# Substitutions in a nanobody directed at a CENP-V/GFA domain

The target is a CENP-V/GFA domain-containing protein.

Target sequence: MGEEYKVCCDCGSVEATMYGVPRVTGICHCSDCRELRQVPFFQVVAYEEPNLKLTKGEDNVMGFQHPTKRMKRIFCKSCGETIYSTNGMNWKIVSQLLVKKSNDNELPEIMKPRAHFFYSSRVIDVNDNLPGKD

Starting nanobody, numbered sequentially like the target: EVQLVESGGGLVQPGGSLRLSCVGSGRTVDFVSEGWYRQAPGQEPEFLARIFDSGDTVYADSVKGRFTISRDLAKSTVYLQMDYLKPEDTAVYYCNAFSFREGIDAWGQGTQVTVSS

All structures and outcomes described here are computed predictions, and none has been measured experimentally.

## 1. R50T, D56E and Y59F

It seems from the model that R50T, D56E and Y59F, placed together in CDR2 of the starting nanobody, are unfavorable to binding. In this parent, R50 hydrogen-bonds to the backbone of target P22, despite lying near the like-charged target R23, and D56 forms a salt bridge with target R114. Y59 makes no stable contact. Threonine may be too short to reach P22, but the variant cannot be placed reliably and no single substitution can be blamed. The parent is retained.

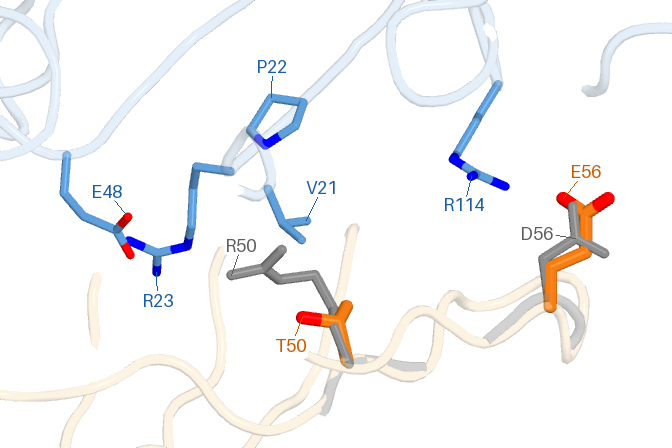
R50T and D56E overlaid on the parent's pose near target P22, R23 and R114, with old side chains gray, new ones orange and target residues blue. Each close-up shows one of several predicted models, with close polar atoms joined by dashes; the description keeps to bonds found in a majority of the models.

## 2. V58I, F98L and R101K

In our computational screen, V58I, F98L and R101K are together predicted to weaken binding. The parent's V58, in CDR2, rests on target V21, while in CDR3 F98 covers target V24 and W91 and R101 lies against target D134. Each substitution preserves hydrophobicity or charge while altering shape, yet no dependable pose emerges. The cause is unresolved, and the parent stays.

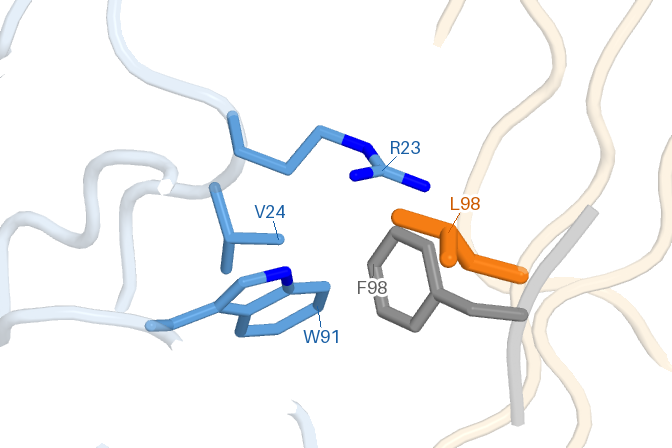
F98L beside target R23, V24 and W91.

## 3. F52H, F100L and R101D

According to the structural model, combining F52H, F100L and R101D decreases binding to the target. In the parent, F52 of CDR2 leans on target R114, and F100 of CDR3 sits among target V24, W91, F117 and F118. Histidine and leucine offer less hydrophobic surface, and D101 would bring a negative charge near target D134. Any of these could account for the uncertain docking, and none is kept.

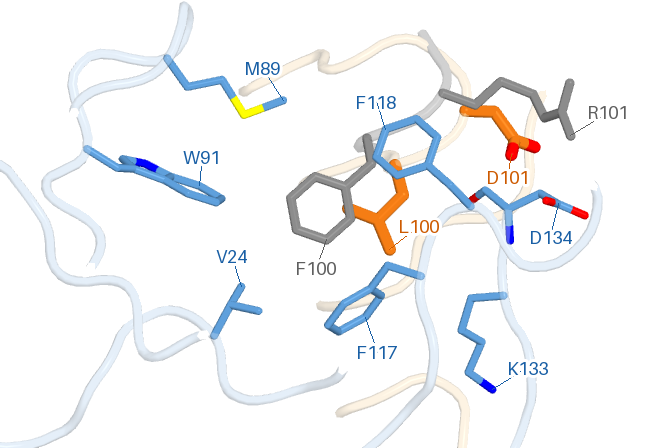
F100L and R101D overlaid on the parent's pose near target W91, F117, F118 and D134.

## 4. F100Y

F100Y has an adverse predicted consequence for complex formation. The parent's phenylalanine contacts a nonpolar cluster of target V24, W91, F117 and F118, and tyrosine differs from it by only a hydroxyl group. Since this is enough to leave the pose in doubt, the site probably lacks either room or a hydrogen-bonding partner for the hydroxyl. F100 is retained.

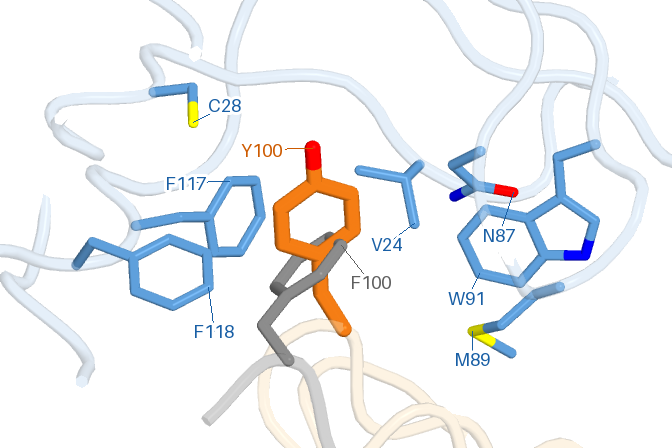
F100Y among target V24, M89, W91, F117 and F118.

## 5. V58A, S99G and R101K

Predicted affinity for the target after V58A, S99G and R101K is reduced. Alanine trims the side chain that meets target V21, and lysine replaces the arginine beside target D134. S99 only grazes target M89, but glycine could make CDR3 more flexible and so more costly to order. The model settles on no arrangement that would distinguish these effects, and the parent is unchanged.

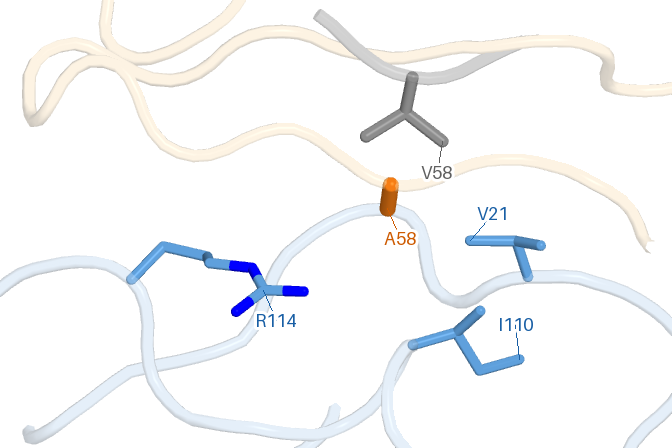
V58A with target V21, I110 and R114.

## 6. D56S

We flag the D56S design as probably looser-binding than the parent in the model. Serine is neutral and cannot reproduce the salt bridge between binder D56 and target R114, and the variant has no trustworthy pose. The inference, limited to this parent, is that nothing compensates for the missing charge pair. The substitution is set aside.

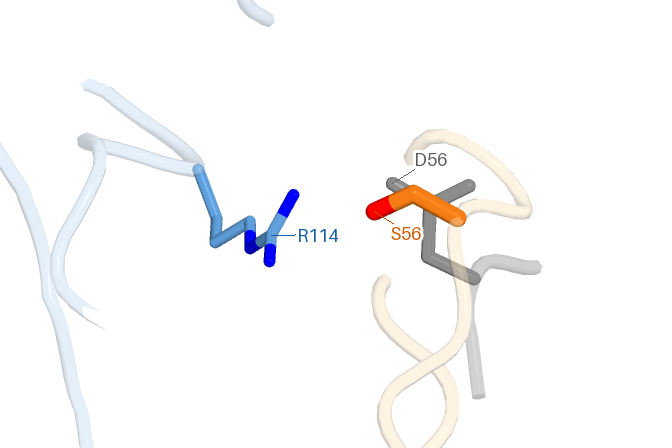
D56S beside target R114.

## 7. V32L

It seems that V32L, when placed in the parent, is unfavorable to predicted binding. V32 belongs to CDR1 and lies against F117, on a target strand. Leucine is also hydrophobic but reaches further, so it may crowd a contact that valine already fills, although the modelled complex is too uncertain to confirm a clash. Valine stays.

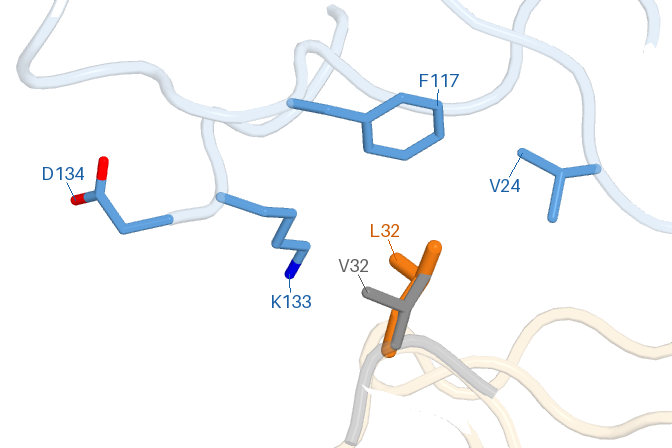
V32L near target V24, F117, K133 and D134.

## 8. F100R

In our screen, F100R is predicted to weaken binding. It puts a flexible, charged side chain where the parent's ring meets target V24, W91, F117 and F118, and no convincing complex results. Arginine can stack on aromatic rings, but burying its charge here probably costs more than stacking repays. As with tyrosine, added polarity appears ill suited to the site, and F100 remains.

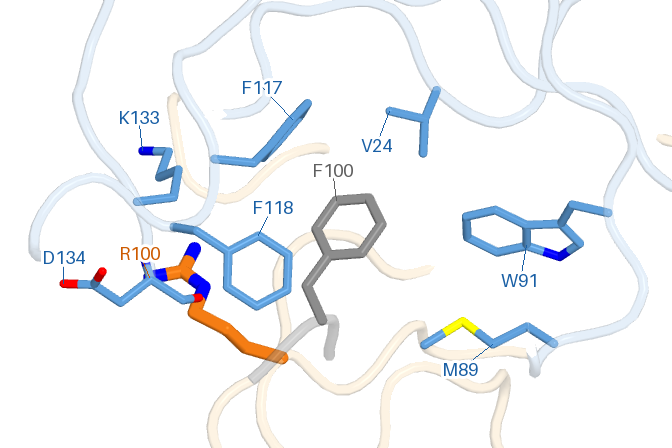
F100R overlaid on the parent's pose near target V24, W91, F117 and F118.

## 9. N96K

According to the model, N96K decreases binding to the target. N96, at the base of CDR3, hydrogen-bonds to target R23, which also forms a salt bridge with binder D105. Lysine cannot accept a hydrogen bond from arginine and would bring a like charge close to it, a plausible reason why the variant finds no reliable placement. It is not carried forward.

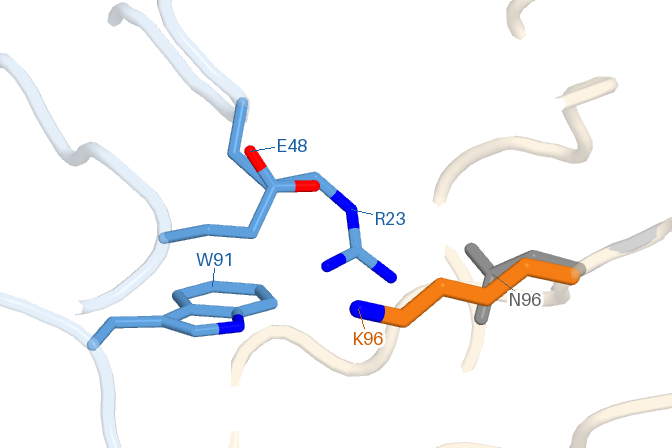
N96K overlaid on the parent's pose near target R23, E48 and W91.

## 10. F98M, F100Y and R101K

The computed consequence of F98M, F100Y and R101K for complex formation is a loss. These substitutions alter both CDR3 rings that contact target V24 and W91, along with the arginine next to target D134, and the pose becomes indeterminate. F100Y is unfavorable alone and may suffice as an explanation, so little is learned about methionine or lysine. The parent stands.

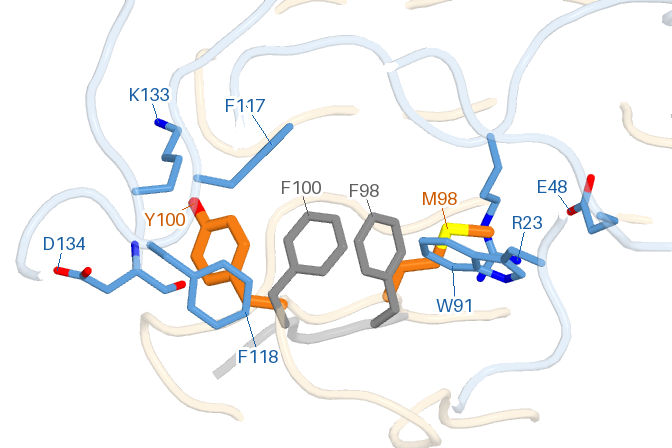
F100Y and F98M overlaid on the parent's pose near target R23, W91, F117 and F118.

## 11. V32Q, Y59G and F100Y

Modelled affinity after V32Q, Y59G and F100Y is lower than the parent's. Binder V32 and F100 both touch target F117, so this design adds polar groups at two contacts with the same ring. Y59 has no persistent target contact, though glycine might destabilize the binder locally. With F100Y again present and no credible pose, the contributions cannot be separated. All three are discarded.

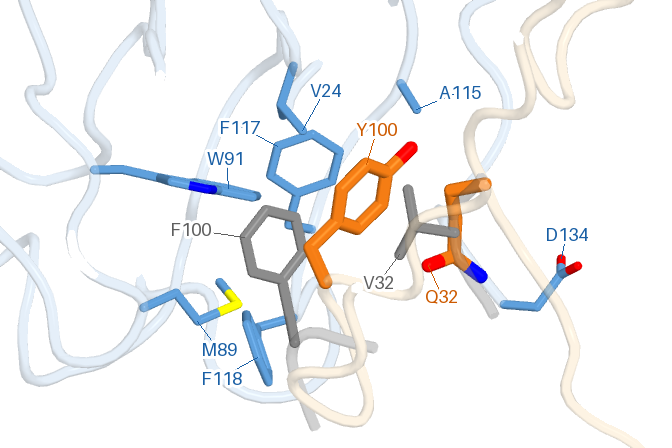
F100Y and V32Q near target V24, W91, F117 and F118.

## 12. R101Y

The model flags R101Y as probably binding more loosely than the parent. R101 lies against D134, the target's acidic C-terminal residue. Tyrosine removes the positive charge and substitutes a rigid ring for a flexible chain. Either change might explain the doubtful docking, although no salt bridge is assigned to R101 in the parent. Arginine is kept.

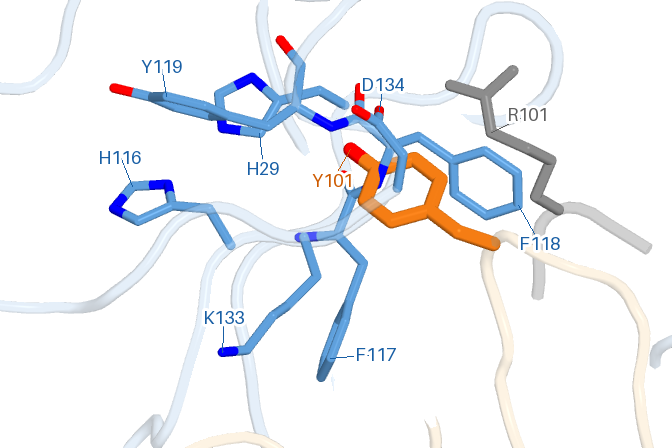
R101Y overlaid on the parent's pose near target F117, F118, K133 and D134.

## 13. F52Y, D56S and F100L

It seems that F52Y, D56S and F100L are jointly unfavorable to predicted binding. The first two alter the binder's contacts with target R114, adding a hydroxyl to the ring and removing the salt bridge, while leucine would cover less of the target's aromatic cluster. No well-defined complex is obtained. D56S alone already weakens this parent in the model, so the other two cannot be judged. The parent is retained.

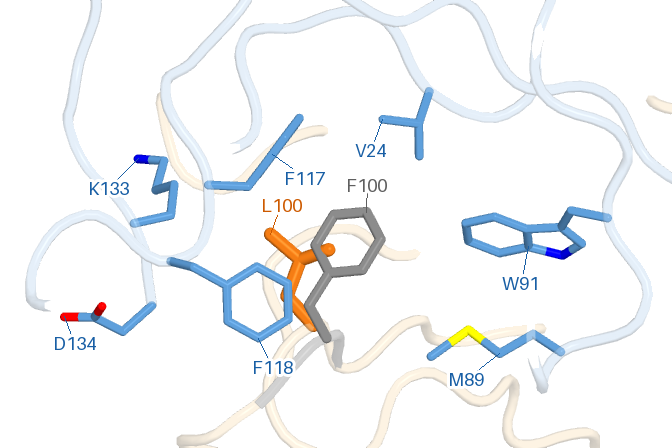
F100L overlaid on the parent's pose near target V24, W91, F117 and F118.

## 14. F52Y, V58Q and G103E

In our computational screen, F52Y, V58Q and G103E are together predicted to strengthen binding. Y52 preserves the contact with target R114, whereas Q58 exchanges valine's packing on target V21 for glancing contacts with V21 and R114. In CDR3, G103 only brushes target M89, but E103 forms a salt bridge with R70 in a target loop. Framework residue Y37 also gains a hydrogen bond to target R23.

The new charge pair is an appealing explanation, since glutamate reaches a partner unavailable to glycine, but no variant isolates it. All three substitutions pass into the new parent.

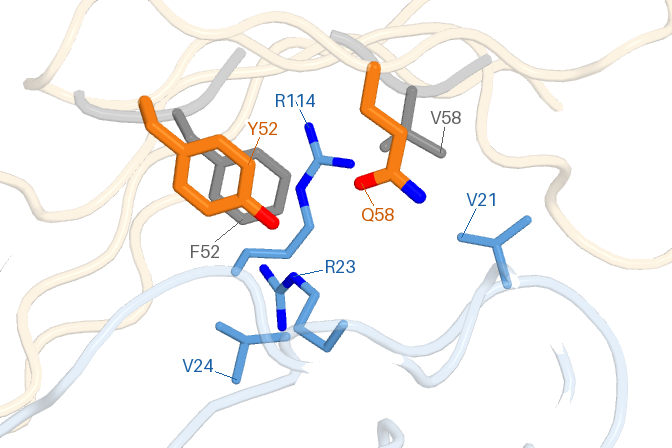
V58Q and F52Y with target V21, R23, V24 and R114.

## 15. D30G, D53I and D56N

According to the structural model, D30G, D53I and D56N together decrease binding sharply. In the parent, D30 of CDR1 just reaches target K133, while D53 and D56 of CDR2 form salt bridges with target K133 and R114, respectively. Removing three negative charges opposite these basic residues probably undermines the electrostatic match, and the binder can no longer be placed with assurance. Which aspartate matters most is not established, and the parent stays.

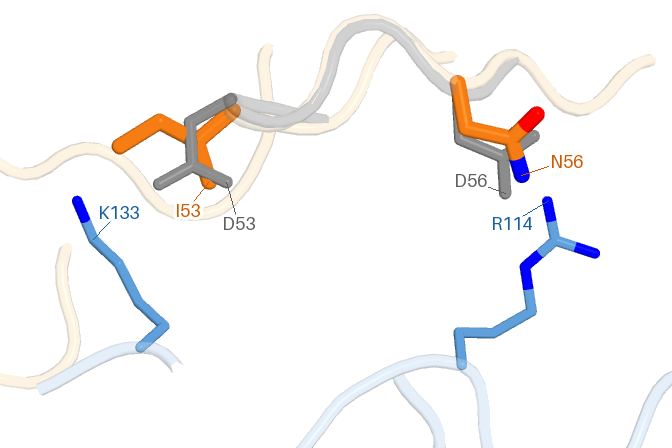
D56N and D53I overlaid on the parent's pose near target R114 and K133.

## 16. D56S

For D56S, now in the parent carrying Y52, Q58 and E103, the predicted consequence for complex formation is a large gain. The salt bridge to target R114 gives way to a hydrogen bond from S56 to the backbone of target G132, and the binder shifts. Its Y52 gains contacts with target A115 and F117, and its V32 with target F118. Meanwhile, binder F47 leaves target V21, and binder R50 loses its contacts with target P22 and R23.

This same substitution is unfavorable in design 6, so its effect depends on the surrounding sequence. Possibly the three inherited substitutions hold the complex well enough that the smaller serine can let CDR2 settle into a better fit. This design becomes the parent.

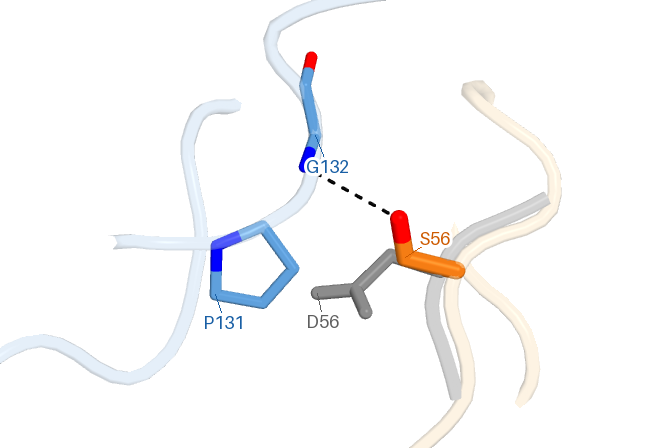
D56S near target P131 and G132, with the old binder laid onto the new pose.

## 17. E34M, S54V and F98V

Predicted affinity for the target after E34M, S54V and F98V is improved. In CDR2, V54 extends serine's contact with target G132 to P131 and K133, as suits a larger nonpolar side chain. In CDR3, V98 gives up phenylalanine's contact with target V24, keeps W91 and adds R23 and M89. Position 34 in CDR1 has no lasting target contact before or after, so contacts do not explain any effect of E34M.

The pose moves again. Binder F47 returns to target V21, and binder R50 to target P22 and R23, while binder V32 and D53 lose their contacts with target F118. Credit belongs to the group, and all three are kept.

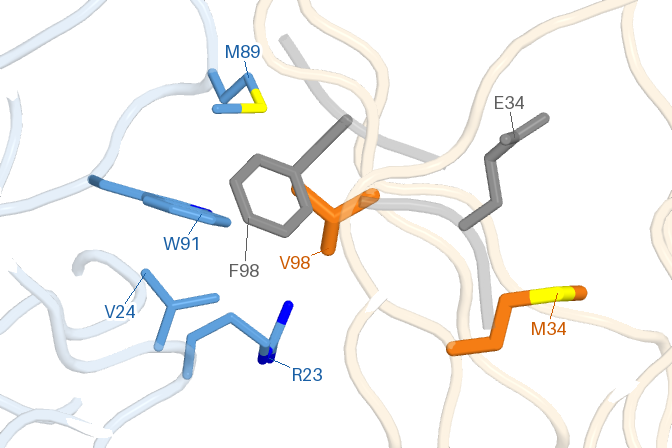
F98V and E34M with target R23, V24, M89 and W91.

## The resulting nanobody

Design 17 is the best overall, carrying E34M, F52Y, S54V, D56S, V58Q, F98V and G103E. It is predicted to bind far better than the starting nanobody, with a confidently modelled interface.

Final sequence: EVQLVESGGGLVQPGGSLRLSCVGSGRTVDFVSMGWYRQAPGQEPEFLARIYDVGSTQYADSVKGRFTISRDLAKSTVYLQMDYLKPEDTAVYYCNAVSFREEIDAWGQGTQVTVSS

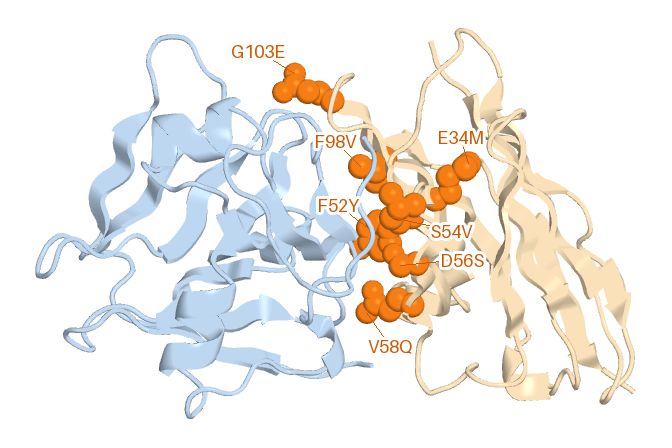
The whole final complex, with the target pale blue, the binder pale orange and side chains that differ from the start as orange spheres.

## What the predictions favor against this target

The predictions favor hydrophobic coverage of target V24, M89, W91, F117 and F118. Binder F100 touches all five, and every design replacing it fares worse. Valine suits position 32, against target F117, while valine at 98 shows that a second ring is not required beside target W91.

Around this center, the favored design pairs acidic side chains with basic target residues: D53 with K133, E103 with R70 and D105 with R23. Target R23 also receives a hydrogen bond from binder Y37, and binder R50 bonds to the target backbone at P22 and R23.

In CDR2, Y52 spans target V24, R114, A115 and F117 and hydrogen-bonds to the backbone of T25, while V54 covers target P131 to K133. Small, polar S56 ends up bonded to the backbone of target R114, but it is favored only in the background containing Y52, Q58 and E103. Of the retained substitutions, only D56S has its effect isolated.

The predictions argue against polar groups at binder position 100, leucine at 32, a positive charge at 96, tyrosine at 101, and removing the aspartates at 30, 53 and 56 all at once.